Interviewer: The target is a bacterial DUF2089 domain-containing protein, possibly just one domain: MDWFYELDEEDRNFIKQFVLSSGSLRELAKIYGISYPTVRLRLDRLIEKIKLRDKDAKNQFEVKMMQMVIDEKIDLETAKNIISLHREDKKND

The starting nanobody, numbered sequentially like the target, is: DVQLQESGGGLVQAGGSLRLSCAASGSFDSFFFSGWWRQAPGKEREFVARIDLADKTELADSVKGRFTISIDSAENTLALQMNRLKPEDTAVYYCFAKGVSGYWGQGTQVTVSS

Computed backbone of the complex, before any changes:
Amino acid sequence: MDWFYELDEEDRNFIKQFVLSSGSLRELAKIYGISYPTVRLRLDRLIEKIKLRDKDAKNQFEVKMMQMVIDEKIDLETAKNIISLHREDKKND
Amino acid sequence: DVQLQESGGGLVQAGGSLRLSCAASGSFDSFFFSGWWRQAPGKEREFVARIDLADKTELADSVKGRFTISIDSAENTLALQMNRLKPEDTAVYYCFAKGVSGYWGQGTQVTVSS
Repeated sequence: MDWFYELDEEDRNFIKQFVLSSGSLRELAKIYGISYPTVRLRLDRLIEKIKLRDKDAKNQFEVKMMQMVIDEKIDLETAKNIISLHREDKKND
Repeated sequence: DVQLQESGGGLVQAGGSLRLSCAASGSFDSFFFSGWWRQAPGKEREFVARIDLADKTELADSVKGRFTISIDSAENTLALQMNRLKPEDTAVYYCFAKGVSGYWGQGTQVTVSS
């Protein structure tokens, strides 16, 4: 869920309006008085921001695993194996 | 909320150039379009220039050929390059961005002397 809170307020507001319009970009373009290609680009850029932040949440997982190594809760080889398995699982999704 | 802050205003002689910049607390690619408006003393705020997400620009007739608008995605700034300035360009210049909501900056003074 951290990806959502890492978005700026305009991005979160756009998601809300997109859902309220039942995913109709044509309706959003009409409401805001902008062209369909403009609202399409807005959505495409939002999708890229979400993808990037979803990867950052995954990177935060790896940071947390390494913190557990520092805290001596797991050894380094165990952390590396867990990170590798996590990466393989996300890749196959 | 998004905050916009203009910079680059000042005093310049007619024929000179200035470059205005607008910084945002959010990303400029979160807006449908961004632009510049200006207000001279005793007049209503008037459109100067805008740029949308596809980098399509529109300028007021009075500034075409003299002003250029751009977004620097790496620095997350909106810029207005003003060349061949005239005394009639004297105004407070406001950054504007429109997404789901509209946002205005505080304004920056541009003064063009004869």

Structures and binding outcomes here are computer predictions, not measurements.

Step one makes Ser30Lys and Phe31Trp in the binder's CDR1. What happens?

Designer: Ser30 hydrogen-bonds to target Asp8, Asp11 and Lys49, and through backbone to Arg42; Phe31 rests against target Glu10. The variant is predicted to bind far more weakly, with no reliable placement. Either larger side chain may crowd the site.

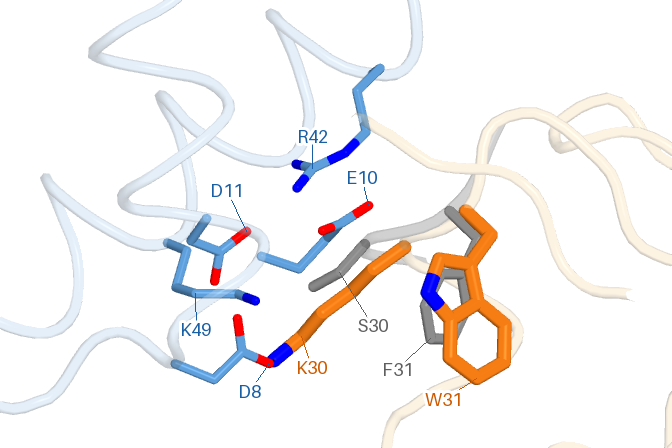
Ser30Lys and Phe31Trp near target Asp8, Glu10 and Lys49, with old side chains gray, new ones orange and target residues blue. Throughout, dashed lines are the polar contacts of just the one model drawn; only those that persist from model to model count as bonds in the text.

Interviewer: What about Phe31Tyr with Ala54Val in CDR2, where alanine grazes target Leu41?

Designer: Predicted binding is essentially unchanged, so the start remains the reference. Tyr31 still meets Glu10. Val54 gains target Pro37 and Leu41, but binder Leu53 loses Leu41 and a backbone hydrogen bond to Arg45, perhaps cancelling the gain.

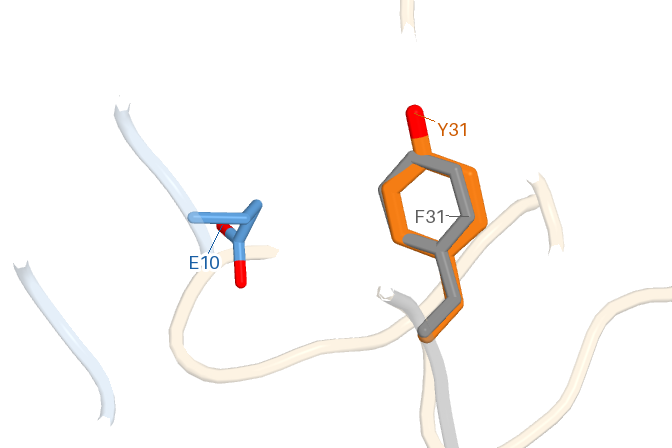
Phe31Tyr beside target Glu10.

Interviewer: And Phe31Tyr with Phe32Arg?

Designer: Binder Phe32 nestles among target Phe14, Tyr32, Ile34 and Arg42. This pair is predicted to bind far more weakly and cannot be placed confidently. Since Tyr31 is tolerated in the previous step, I suspect the charge entering a largely hydrophobic patch.

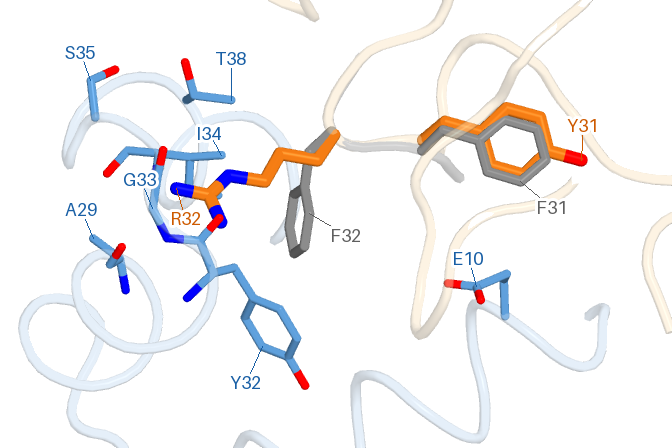
Phe32Arg and Phe31Tyr laid onto the earlier pose, near target Glu10, Tyr32 and Ile34.

Interviewer: How do Asp52Gln in CDR2 and Val100Ile in CDR3 fare?

Designer: Asp52 skims target Thr38. Val100 lies against target Asn13, Phe14, Gln17 and Tyr32, with a backbone hydrogen bond to Glu10. The design is predicted to bind more weakly. Gln52 hydrogen-bonds to Thr38, but Ile100 misses Phe14 and Gln17, and binder Leu53 and Ser101 lose backbone bonds, suggesting a shifted fit.

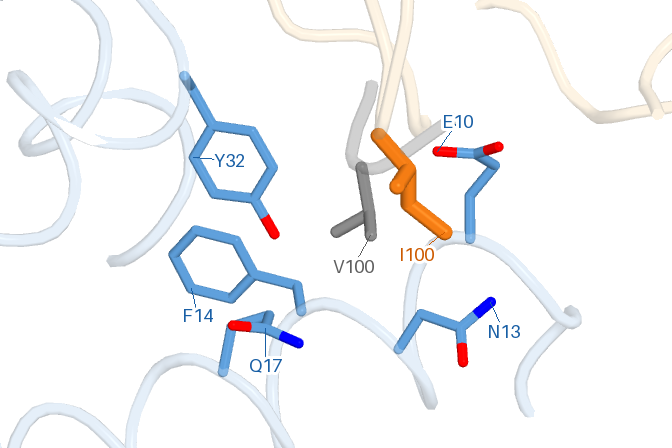
Val100Ile beside target Asn13, Phe14 and Tyr32.

Interviewer: Suppose we take Leu53Gln and Gly99Tyr?

Designer: Leu53 leans on target Leu41 and Arg42 and bonds to Arg45 through backbone; Gly99 brushes target Glu10 and Tyr32. Much weaker binding is predicted, without a dependable pose. Lost hydrophobic contact or added bulk could be responsible.

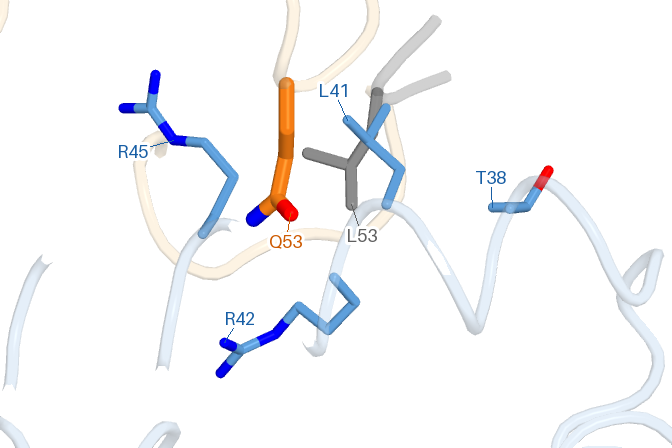
Leu53Gln near target Leu41, Arg42 and Arg45.

Interviewer: What of Ser30Pro, at that hydrogen-bonding serine, with Ser101Thr?

Designer: Ser101 makes a backbone hydrogen bond to target Glu10. The model has this variant binding far more weakly, its position uncertain. Proline may distort CDR1, though threonine's part is unknown.

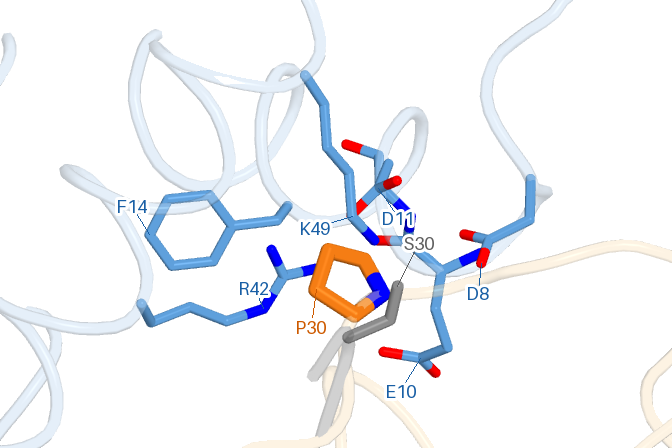
Ser30Pro laid onto the earlier pose, near target Asp8, Asp11 and Arg42.

Interviewer: Now Val100Ile with Ser101Asn, where both backbones hold target Glu10?

Designer: It is predicted to bind more tightly and becomes the reference. Both backbone bonds survive, and Ile100 reaches target Asn13, Phe14, Gln17 and Tyr32. Isoleucine may fill that surface better, but its weaker showing alongside Gln52 means it cannot take sole credit.

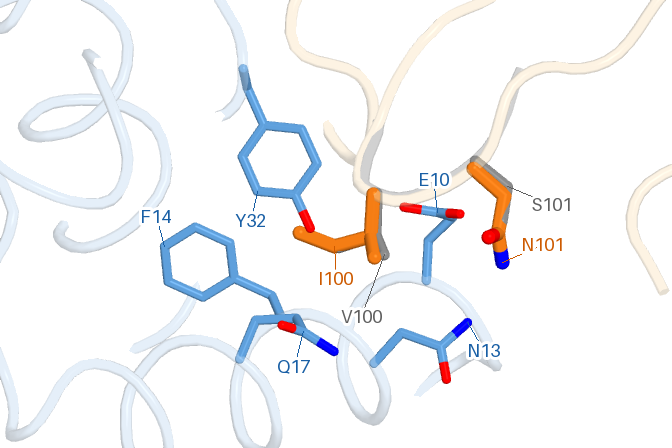
Val100Ile and Ser101Asn near target Glu10, Phe14 and Tyr32.

Interviewer: From there, Asn101Arg and Tyr103Asn?

Designer: Both original residues hydrogen-bond to target Glu10, and Tyr103 also lies against it. Together the mutations are predicted to bind far more weakly. Neither replacement keeps a stable contact, so loosening the hold on Glu10 is the likely cost.

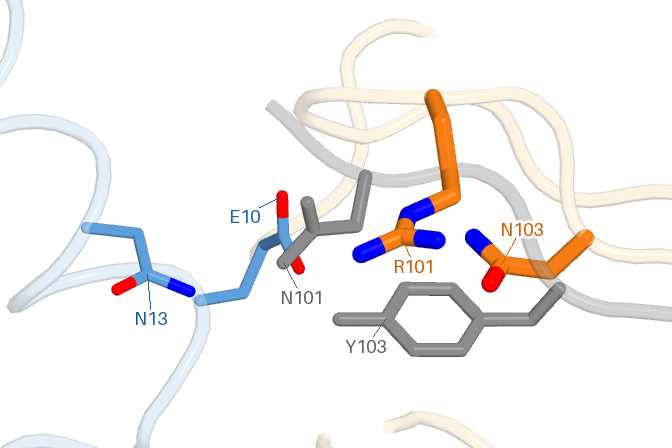
Asn101Arg and Tyr103Asn near target Glu10 and Asn13.

Interviewer: Asp52 and Gly99 touch the target only lightly. What do Asp52Arg and Gly99Glu do?

Designer: Predicted binding is far weaker, and no convincing complex emerges. Glu99 might clash with or repel target Glu10, while Arg52 could be too bulky.

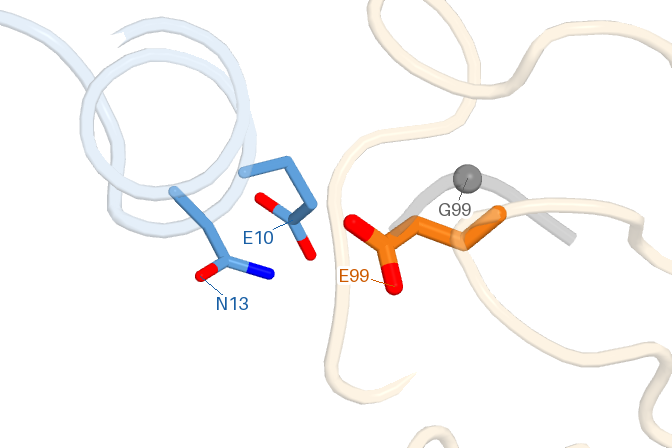
Gly99Glu near target Glu10 and Asn13.

Interviewer: And Phe33Met with Ile100Asp?

Designer: Phe33 covers target Ile34, and Ile100 the surface around Phe14. The prediction is for far weaker binding. Met33 finds no lasting partner; Asp100 hydrogen-bonds to target Tyr32 but leaves Phe14 and Gln17. Binder Asp29 also loses its salt bridge to Lys49. A polar bond apparently cannot replace that hydrophobic packing.

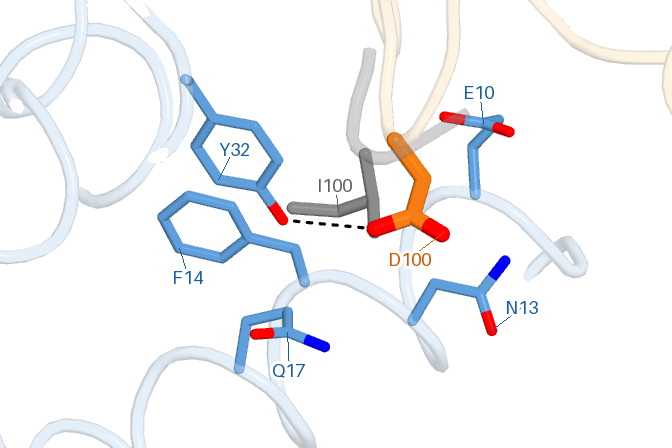
Ile100Asp near target Asn13, Phe14 and Tyr32.

Interviewer: What if Ser30Val replaces the serine bonded to target Asp8, Asp11 and Lys49, and Ala54Gly trims the residue near Leu41?

Designer: This design is predicted to bind more tightly, making it the new reference. Val30 gives up those bonds, sits against Asp8 and Glu10, and keeps the backbone bond to Arg42. Gly54 still grazes Leu41, while binder Leu53 gains packing with Arg45. Compact shape may matter more here than serine's hydroxyl, though either mutation could contribute.

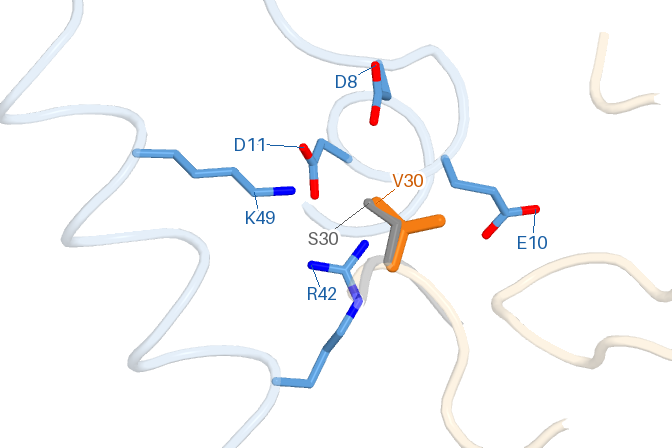
Ser30Val near target Asp8, Glu10 and Arg42.

Interviewer: How about Phe32Tyr and Leu53Tyr?

Designer: Binder Phe32 occupies its patch, now including target Thr38, and Leu53 spans Leu41, Arg42 and Arg45. With both tyrosines, the binder is predicted to bind far more weakly and has no trustworthy pose. A buried hydroxyl or an oversized ring may be the cause.

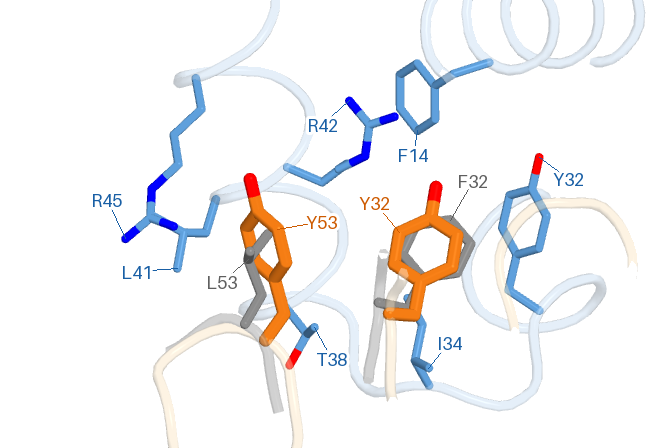
Phe32Tyr and Leu53Tyr near target Phe14, Ile34 and Leu41.

Interviewer: Then Gly99Leu and Ile100Leu, facing target Glu10 and Tyr32?

Designer: Much weaker binding is expected, with the placement unresolved. Every Gly99 replacement so far shares this result, hinting that the loop needs glycine's small size or flexibility.

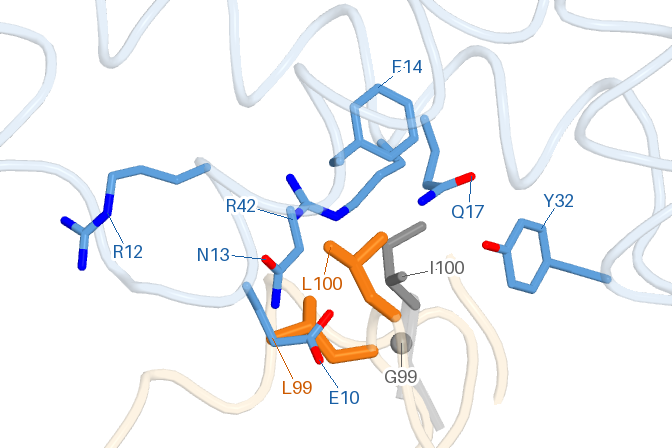
Gly99Leu and Ile100Leu laid onto the earlier pose, near target Glu10, Phe14 and Tyr32.

Interviewer: And Val30Pro with Ile100Phe, at the contacts with target Asp8 and Phe14 respectively?

Designer: They are predicted to bind far more weakly, and the model settles on no pose. Proline may constrain CDR1, or phenylalanine may overfill isoleucine's place.

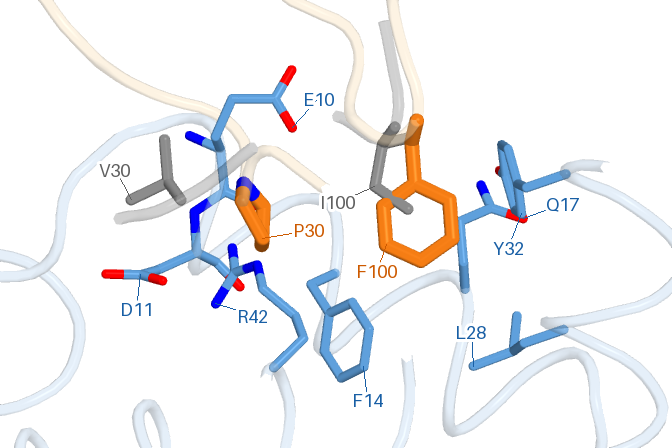
Val30Pro and Ile100Phe laid onto the earlier pose, near target Asp11, Phe14 and Tyr32.

Interviewer: What comes of Ser27Phe in CDR1 with Leu53Ile?

Designer: Ser27 skims target Asp8; Leu53 covers Leu41, Arg42 and Arg45. Predicted binding weakens sharply. Yet Phe27 still skims Asp8, and Ile53 keeps those partners, adding Thr38 and a backbone bond to Arg45. The contacts don't explain the drop.

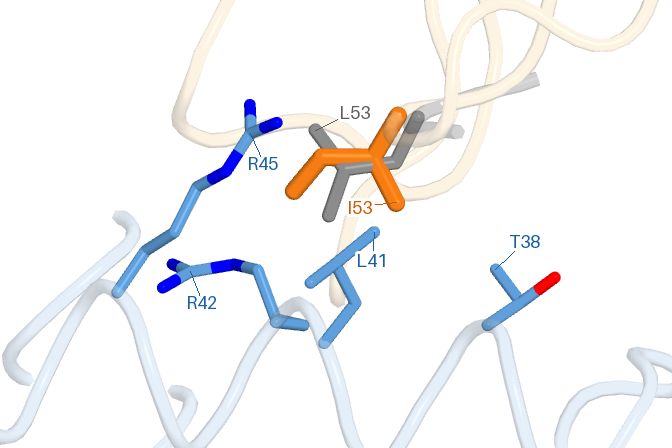
Leu53Ile beside target Thr38, Leu41 and Arg45.

Interviewer: Say Phe32Trp enlarges the ring by target Phe14, and Gly54Ala restores the methyl near Leu41?

Designer: That is predicted to bind more weakly. Trp32 trades target Thr38 for Val39, Ala54 grazes Leu41, and binder Leu53 slips off Arg45. Either addition may disturb the fit.

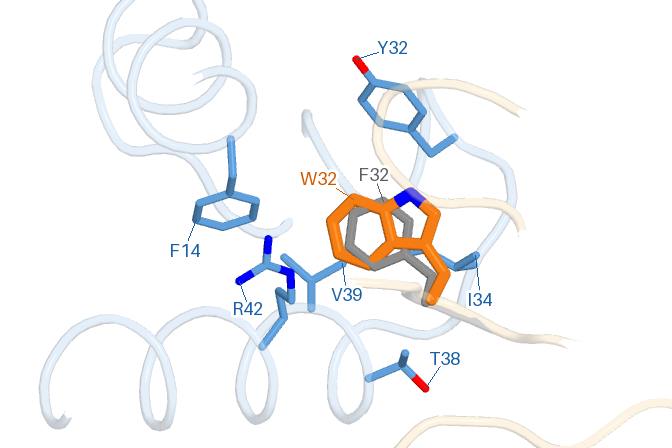
Phe32Trp among target Phe14, Tyr32, Ile34 and Val39.

Interviewer: What about Lys56Asp and Glu58Thr, at CDR2 positions without stable target contacts?

Designer: The pair is predicted to bind more tightly and is carried into the reference. Neither new residue holds the target, and binder Leu53 even loses its packing with Arg45. The contacts offer no explanation; an indirect effect on the loop is possible.

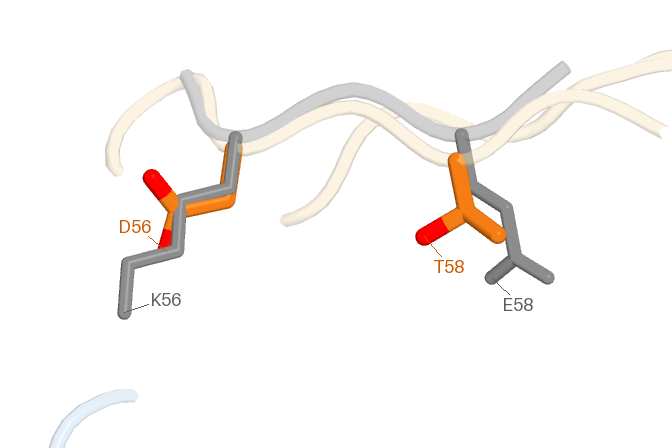
Lys56Asp and Glu58Thr, with no target residue close enough to draw.

Interviewer: And Val30His with Gly99Lys, both originally touching target Glu10?

Designer: The variant is predicted to bind far more weakly, with no credible pose. Although lysine could complement Glu10's charge, both positions seem short of room.

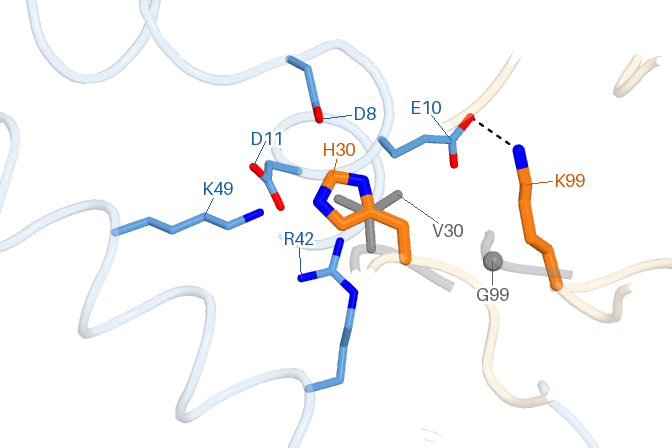
Val30His and Gly99Lys near target Asp8, Glu10 and Arg42.

Interviewer: How does Phe32Trp do with Ile100Arg, where both original residues contact target Phe14 and Tyr32?

Designer: Far weaker binding is predicted. Trp32 again swaps Thr38 for Val39. Arg100 forms a salt bridge with target Glu9 but abandons Phe14, Gln17 and Tyr32, and binder Asp29 loses Lys49. The new charge pair probably cannot repay those losses.

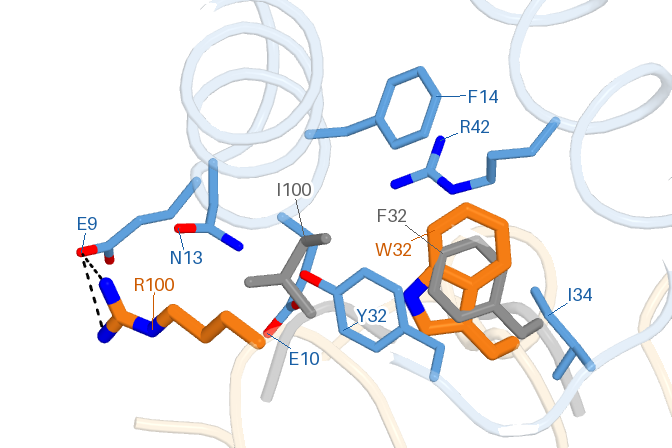
Phe32Trp and Ile100Arg near target Glu9, Phe14 and Tyr32.

Interviewer: Which design comes out best overall?

Designer: The one carrying Ser30Val, Ala54Gly, Lys56Asp, Glu58Thr, Val100Ile and Ser101Asn. It is predicted to bind far more tightly than the start, with a confidently modelled interface: DVQLQESGGGLVQAGGSLRLSCAASGSFDVFFFSGWWRQAPGKEREFVARIDLGDDTTLADSVKGRFTISIDSAENTLALQMNRLKPEDTAVYYCFAKGINGYWGQGTQVTVSS

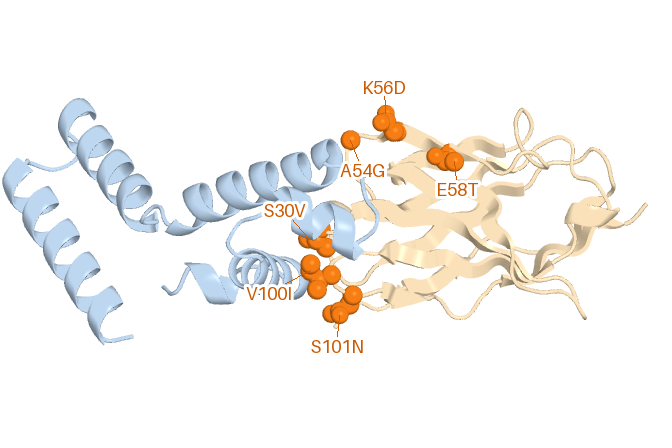
The final complex, target pale blue and binder pale orange, with changed side chains as orange spheres.

Interviewer: So what does this target want from a binder?

Designer: The predictions favor hydrophobic side chains of well-matched size: binder Phe32 and Ile100 against target Phe14 and Tyr32, Phe33 on Ile34, Leu53 on Leu41 and Arg42, and a compact Val30 by Asp8. Polar contacts frame these, with the backbone at binder positions 100 and 101, plus Tyr103, holding target Glu10, and binder Asp29 pairing with Lys49. The best design also has Gly54, Asp56 and Thr58, whose roles are less clear.

They disfavor replacing binder Gly99, putting proline or bulky residues at 30, adding charge at 32 or 100, and enlarging the ring at 32. Because the mutations come in pairs, each single-position preference remains an inference.